Interviewer: The target is peptidyl-tRNA hydrolase: MHREVGPAFRVVRKMAASGAEPQVLVQYLVLRKDLSQAPFSWPAGALIAQACHAATAALHTYRDHPHTAAYLQELGRMRKVVLEAPDETTLKELAETLQQKNIDHMLWLEQPENITTCIALRPYPKEEVGQYLKKFRLFK

The starting antibody Fv is: VH: EVQLVQSGAEVKKPGASVKVSCKASGYDITLHKMYWVRQAPGQGLEWIGEIFQLEDYRNFNEKFKSRATLTVDTSTSTAYLELSSLRSEDTAVYYCARRSGGHYWGQGTLVTVSS VL: DIQMTQSPSSLSASVGDRVTITCKASQNVNNLLAWFQQKPGKAPKGLIYSATYLQSGVPSRFSGSGSGTDFTLTISSLQPEDFATYYCQQGNDPPYTFGQGTKVEIK

The predicted pose of the binder on its target:
């Protein structure tokens, strides 16, 4: 029973057979942890919205990249990892590194506060971007 | 469709400045990195620098860092390269290019520096 | 600066030939390698990005392979419009340097 039974969201092994090995694609996000703490004290829903904004913006902006297209072909298998940055300075430093290494991302600027809140990468294989993200922990 | 249209050819004297424009259409200029490249007559390609307006990010080849300025006017969807203290070695065709999901190039702007 | 070395510097070929151009980086550039075609008096035209992805509108006879430091552009069956100079460029570390070019001439 190799596989595949069940709901429409499950599998997609068939698409990976077209001449390339399957890659596990992940959309990484880095969300400011300090927004949940004093003095900001944003409620959980506001933080979740920031991640949603950034993720959506990254998928749309880079929609023509083959990794983004492949990621979206398998909606039931999308993977996201949300990491935390302690503050805006750390988030902006990451954005600069990603620019210098040509890693496709979106840095979300929240209005009316005019502060950056979240970075979302487009979908990538972990091995292509892990070195830039390894110092960040899962958002808790 | 993505298009980059550059300003016309320029002739300058040594010590002057030049400002080359690059008008983008078919996309939001603030959401994609733009870079500048030059090609001296009969020579290869040389990266000058890049700008990503959304993040207020600029980076330059050290060779040009003291003389090059990169800006974007979002109201006109136009990027600019300004190069100061021109020398005869700066004679080249200057290109703007968009880097995202492929590479799109402007038609080039010849800048000739002669006394 | 990362040095990008193309081989050969020039070649002569006939219509229908398979053409292979290599590009070697002096250090790891991951898959951040692009290939461009340039004809005299024209802007460069993107062919391949991220080492292996064919840019929209580019004929399928063009392909790219490689990662790390060794990259290859292949034209499976050379056509008259393919006589041009080809450049690679790394996008991994600024300054984003180009190879010196490979001129493909008609034999």
């Amino acid at each position: 029973m190799h596989r595949e039974v069940g709901p429409a969201f499950r599998v997609v092994r068939k698409m990976a057979a077209s001449g390339a090995e399957p890659q596990v694609l992940v959309q990484y996000l880095v969300l400011r942890k300090d927004l949940s703490q004093a003095p900001f004290s944003w409620p959980a829903g506001a933080l979740i919205a920031q991640a949603c904004h950034a993720a959506t913006a990254a998928l749309h902006t880079y929609r023509d990249h083959p990794h983004t297209a492949a990621y979206l072909q398998e909606l039931g298998r999308m993977r996201k990892v949300v990491l935390e940055a302690p503050d805006e300075t750390t988030l902006k430093e990451l954005a600069e590194t990603l620019q210098q290494k040509n890693i496709d991302h979106m840095l979300w600027l929240e209005q009316p506060e005019n502060i950056t809140t979240c970075i979302a990468l487009r979908p990538y294989p972990k091995e292509e971007v892990g070195q830039y993200l390894k110092k960040f922990r899962l958002f808790k | 469709e993505v298009q980059l249209v550059q300003s016309g050819a320029e002739v300058k004297k040594p010590g002057a400045s030049v400002k080359v424009s690059c008008k983008a259409s078919g996309y939001d200029i603030t959401l994609h990195k733009m870079y500048w490249v030059r090609q001296a007559p009969g020579q290869g390609l040389e990266w000058i620098g890049e700008i990503f307006q959304l993040e207020d990010y600029r980076n330059f080849n050290e060779k040009f860092k003291s003389r090059a300025t990169l800006t974007v006017d979002t109201s006109t969807s136009t990027a600019y390269l300004e190069l100061s203290s021109l020398r005869s070695e700066d004679t080249a065709v200057y290109y703007c290019a968009r880097r995202s999901g492929g590479h799109y190039w402007g038609q080039g702007t010849l800048v000739t520096v002669s006394s | 600066d990362i040095q990008m070395t193309q081989s050969p510097s020039s070649l002569s070929a006939s219509v229908g030939d398979r053409v292979t151009i290599t590009c070697k980086a002096s250090q790891n550039v991951n898959n951040l390698l692009a290939w461009f075609q340039q004809k005299p008096g024209k802007a460069p035209k993107g062919l391949i990005y991220s080492a292996t992805y064919l840019q929209s509108g580019v004929p399928s006879r063009f392909s790219g392979s490689g990662s790390g430091t060794d990259f290859t552009l292949t034209i499976s069956s050379l056509q008259p419009e393919d006589f041009a100079t080809y450049y690679c460029q790394q996008g991994n570390d600024p300054p984003y340097t180009f190879g010196q070019g490979t001129k493909v001439e008609i034999k």

Designer: All structures and binding effects here are computed, not measured, and may be mistaken.

Interviewer: Numbering each chain sequentially, with HC and LC marking the binder's heavy and light chains, how does LC S50N + LC D93R affect the bound state?

Designer: It is predicted to be destabilised, so the start remains the baseline. LC Asn50 in CDR-L2 gains a hydrogen bond to target Glu128, but CDR-L3 loses the salt bridge from LC Asp93 to target Lys101, and the pose shifts. Arginine near that lysine may be repelled.

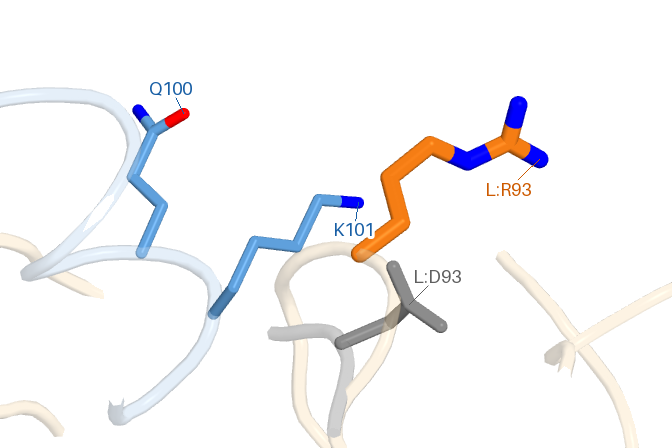
LC D93R beside target Gln100 and Lys101, with the old side chain gray, the new one orange and target residues blue. Throughout, dashed lines are the polar contacts of just the one model drawn; the text goes by what most predictions agree on, which may be fewer bonds.

Interviewer: Would HC Y57R + LC N92F make the binder better?

Designer: Probably not; it is predicted to be far worse and is dropped. In the baseline, HC Tyr57 in CDR-H2 rests against target Glu96, Gln99 and Gln100, while LC Asn92 only grazes that helix. The variant cannot be placed reliably, so no new contacts explain the drop.

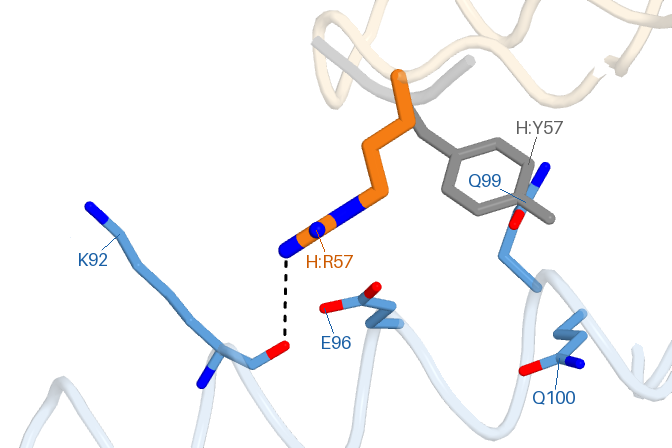
HC Y57R beside target Glu96, Gln99 and Gln100.

Interviewer: How does binding shift, if at all, with HC L54T + HC Y57M?

Designer: Predicted binding shifts downward, and the baseline stays. HC Thr54 loses leucine's faint contact with target Met106 and Leu107. HC Met57 reaches only target Gln99, suggesting that a broad ring covers this helix better.

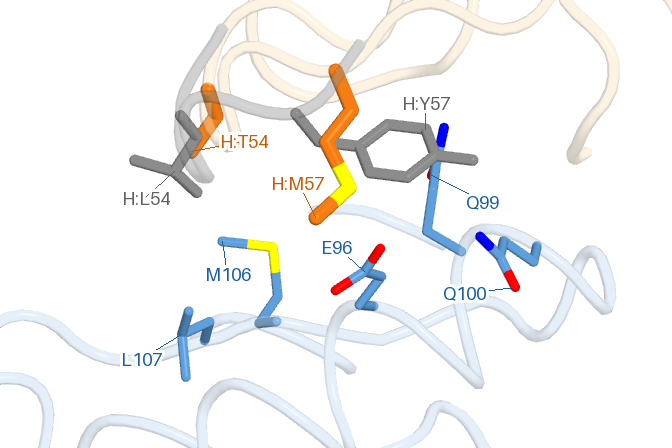
HC L54T + HC Y57M beside target Glu96, Gln99, Gln100, Met106 and Leu107.

Interviewer: Does binding survive HC E50D + HC E55Y intact?

Designer: No, it is expected to weaken, so neither change is kept. HC Glu50 has little contact to lose. HC Glu55, however, hydrogen-bonds to target Gln99 and His105, whereas tyrosine engages only target Leu107, through packing and a backbone hydrogen bond. That may be a poor exchange.

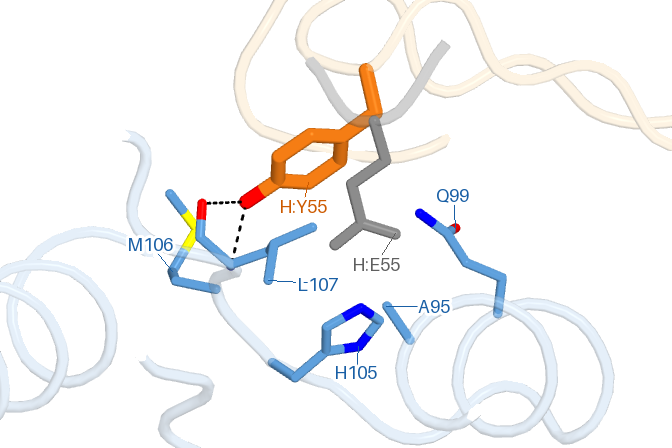
HC E55Y beside target Gln99, His105 and Leu107.

Interviewer: Does HC F52L + LC L32I make this a weaker binder?

Designer: It is predicted to be stronger, in fact, and becomes the baseline. HC Leu52 lies against target Gln99 as phenylalanine does, and LC Ile32 in CDR-L1, like leucine, only skims target Lys101 and Asn102. The contacts don't explain the gain.

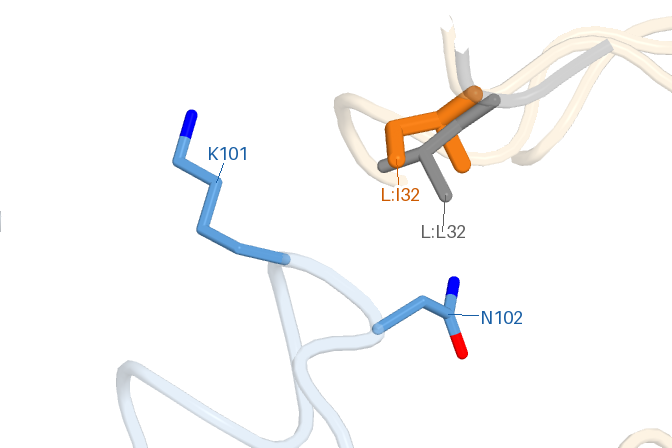
LC L32I beside target Lys101 and Asn102.

Interviewer: Is LC Y49P + LC Y96R an upgrade or a downgrade?

Designer: A predicted upgrade, and both changes carry forward. In the framework, LC Pro49 gives up marginal contact with target His65 and Pro66. In CDR-L3, LC Arg96 keeps tyrosine's hydrogen bond to the target Gln100 backbone and adds the Gln99 backbone. Arginine plausibly suits the exposed carbonyls at this helix end, though the changes aren't separated. HC Tyr35 also gains a hydrogen bond to target Asn102.

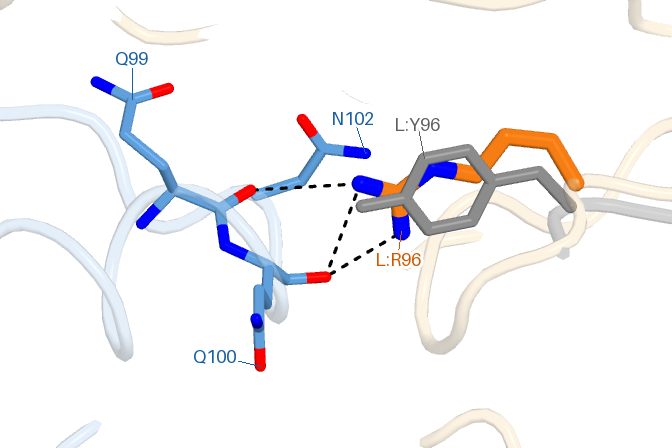
LC Y96R beside target Gln99, Gln100 and Asn102.

Interviewer: What does HC S100T + LC D93F do to the bound state?

Designer: The modelled complex is destabilised, so the baseline holds. HC Thr100 in CDR-H3, like serine, hardly reaches target Tyr62 and Asp104. LC Phe93 leans on target Lys101 but cannot replace the salt bridge, again suggesting that negative charge matters here.

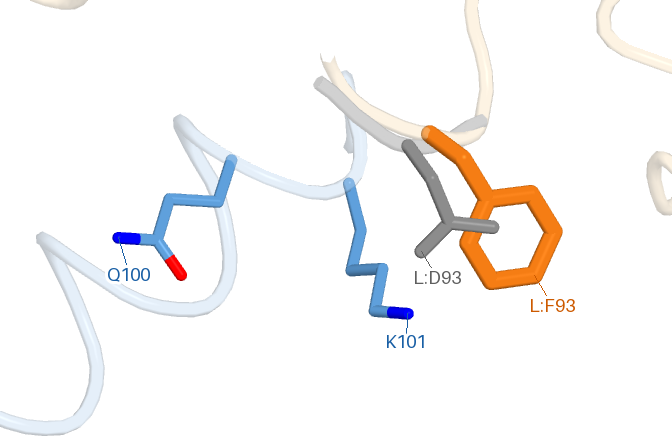
LC D93F beside target Gln100 and Lys101.

Interviewer: Would LC G91I + LC R96I improve the binder?

Designer: Probably not; the prediction is far worse, and both are discarded. LC Ile91 presses against target Asn102 without glycine's backbone hydrogen bond, and LC Ile96 loses the bonds to the target Gln99 and Gln100 backbone. Branched hydrocarbons seem ill suited to this polar patch.

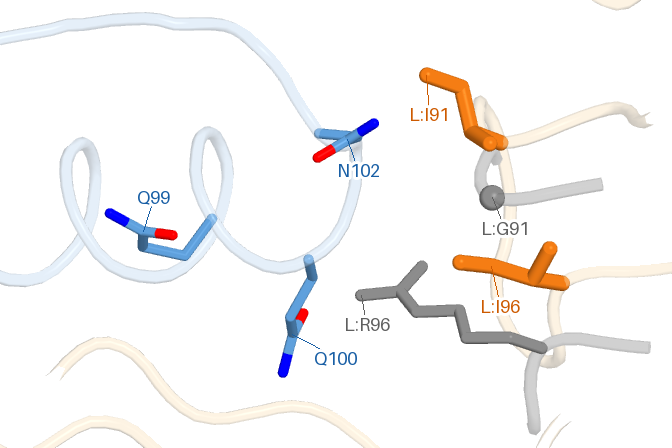
LC G91I + LC R96I beside target Gln99, Gln100 and Asn102.

Interviewer: Does binding move with HC E55W + HC Y57H?

Designer: Computed binding moves downward, leaving the baseline in place. HC His57 still touches target Gln99. HC Trp55 lies against target Leu107 and Thr116 but forfeits the hydrogen bonds to Gln99 and His105, as tyrosine does. New CDR-H3 contacts with target Asp64 and Asp104 apparently don't compensate.

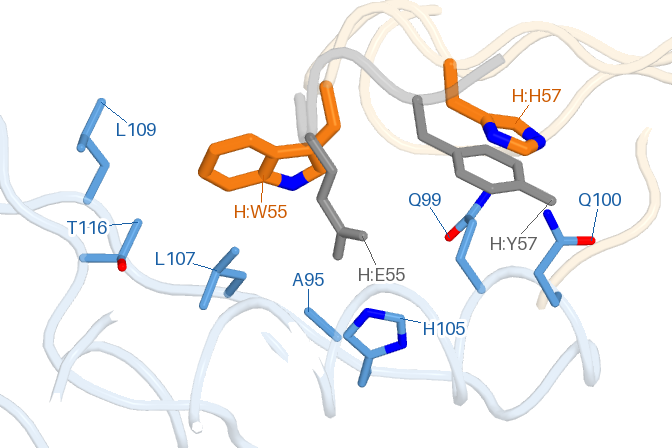
HC E55W + HC Y57H beside target Gln99, His105, Leu107 and Thr116.

Interviewer: Does binding hold up under HC L52V + HC E55Q?

Designer: Yes, and it is predicted to improve, making this the baseline. HC Val52 still meets target Gln99, and HC Gln55 preserves the hydrogen bonds to target Gln99 and His105. Glutamine offers glutamate's reach without its charge, which may help, though neither change is isolated. Elsewhere, HC Arg98 gains a salt bridge to target Asp64.

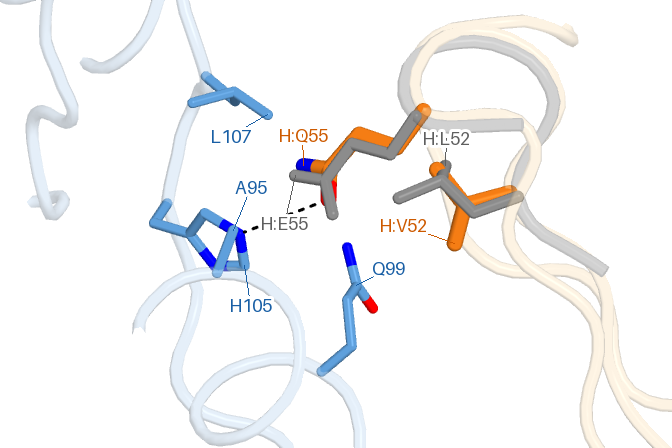
HC L52V + HC E55Q beside target Gln99, His105 and Leu107.

Interviewer: Is the binder weaker with HC N59V + HC G101Q?

Designer: Not weaker, just equivalent in the prediction, so the baseline stays. HC Val59 remains at the fringe of target Gln100. Unlike glycine, HC Gln101 hydrogen-bonds to the target Thr61 backbone and touches Tyr62 and His65. But HC His32 loses its own bond to that backbone and HC Arg98 its salt bridge, perhaps cancelling the gain.

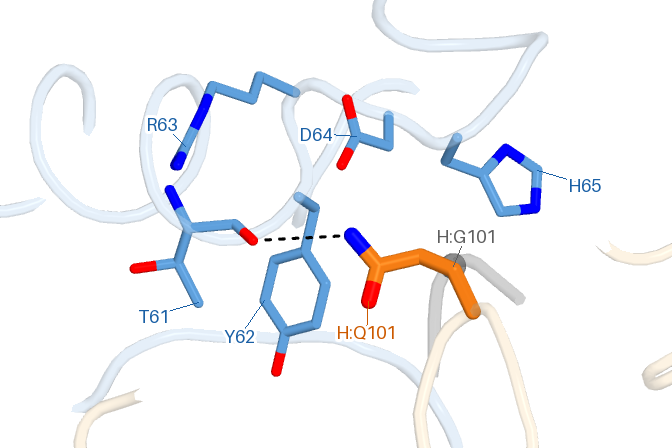
HC G101Q beside target Thr61, Tyr62 and His65.

Interviewer: Is HC Y35F + LC Y53H a step up or down?

Designer: Neither; it is a predicted sideways move and isn't kept. Lacking the hydroxyl, HC Phe35 loses the hydrogen bond to target Asn102. LC His53 keeps contact with target His67 and adds Pro66, but drops the bond to Glu128. Those bonds may be dispensable.

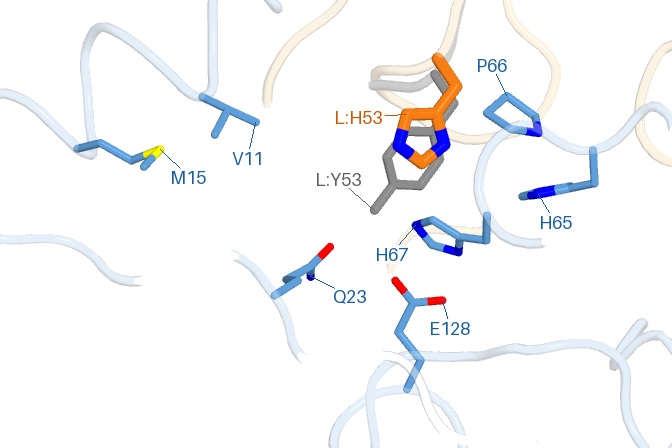
LC Y53H beside target Pro66, His67 and Glu128.

Interviewer: How would you characterise the bound state with HC K33D + LC R96S?

Designer: Greatly destabilised in the prediction, so the baseline stands. No reliable placement emerges. HC Lys33 in CDR-H1 normally hydrogen-bonds to target Gln99 and Asn102, and LC Arg96 grips the same helix end. Removing these long, positive donors together probably removes the anchor.

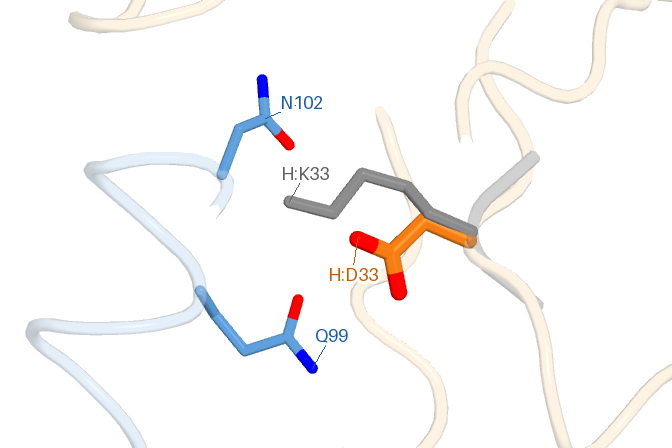
HC K33D, overlaid on the baseline's pose, beside target Gln99 and Asn102.

Interviewer: Would HC S100Y + LC G91N make a better binder?

Designer: Probably not; predicted binding looks unchanged, and neither is adopted. Where serine only touches target Tyr62, HC Tyr100 also meets His65 and Asp104 and hydrogen-bonds to the target Tyr62 and His65 backbone. Losing the HC His32 bond and HC Arg98 salt bridge may again offset this. LC Asn91 retains its backbone bond to target Asn102.

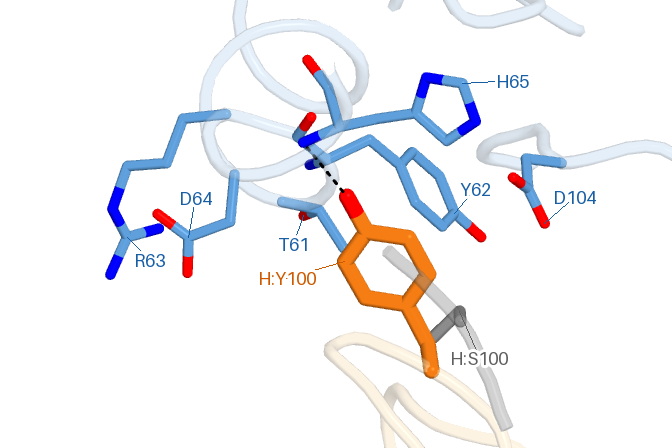
HC S100Y beside target Tyr62, His65 and Asp104.

Interviewer: Which design is best overall?

Designer: The one carrying HC F52V + HC E55Q + LC L32I + LC Y49P + LC Y96R, predicted to be far better than the start: VH: EVQLVQSGAEVKKPGASVKVSCKASGYDITLHKMYWVRQAPGQGLEWIGEIVQLQDYRNFNEKFKSRATLTVDTSTSTAYLELSSLRSEDTAVYYCARRSGGHYWGQGTLVTVSS VL: DIQMTQSPSSLSASVGDRVTITCKASQNVNNILAWFQQKPGKAPKGLIPSATYLQSGVPSRFSGSGSGTDFTLTISSLQPEDFATYYCQQGNDPPRTFGQGTKVEIK

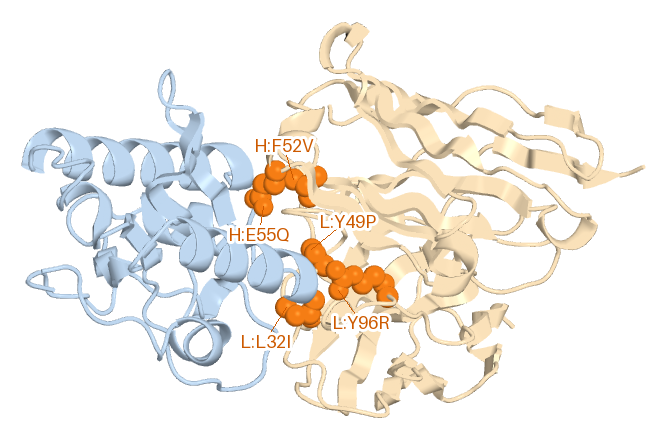
The final complex, with the target pale blue, the binder pale orange and side chains that differ from the start as orange spheres.

Interviewer: What does this target want from a binder?

Designer: The predictions favor a polar grip on target Gln99 through Asn102: long, positive donors at HC 33 and LC 96, an acid at LC 93 facing target Lys101, and a backbone hydrogen bond from LC 91. Alongside, they favor glutamine at HC 55 bridging target Gln99 and His105, a compact hydrophobic residue at HC 52, and tyrosine at HC 57.

Because the changes come in pairs, individual preferences are inferences. Still, the predictions disfavor aromatics at HC 55, losing the LC 93 acid, and replacing the central donors with short or greasy side chains. Larger CDR-H3 residues near target Tyr62 bring no predicted gain when existing contacts are lost in return.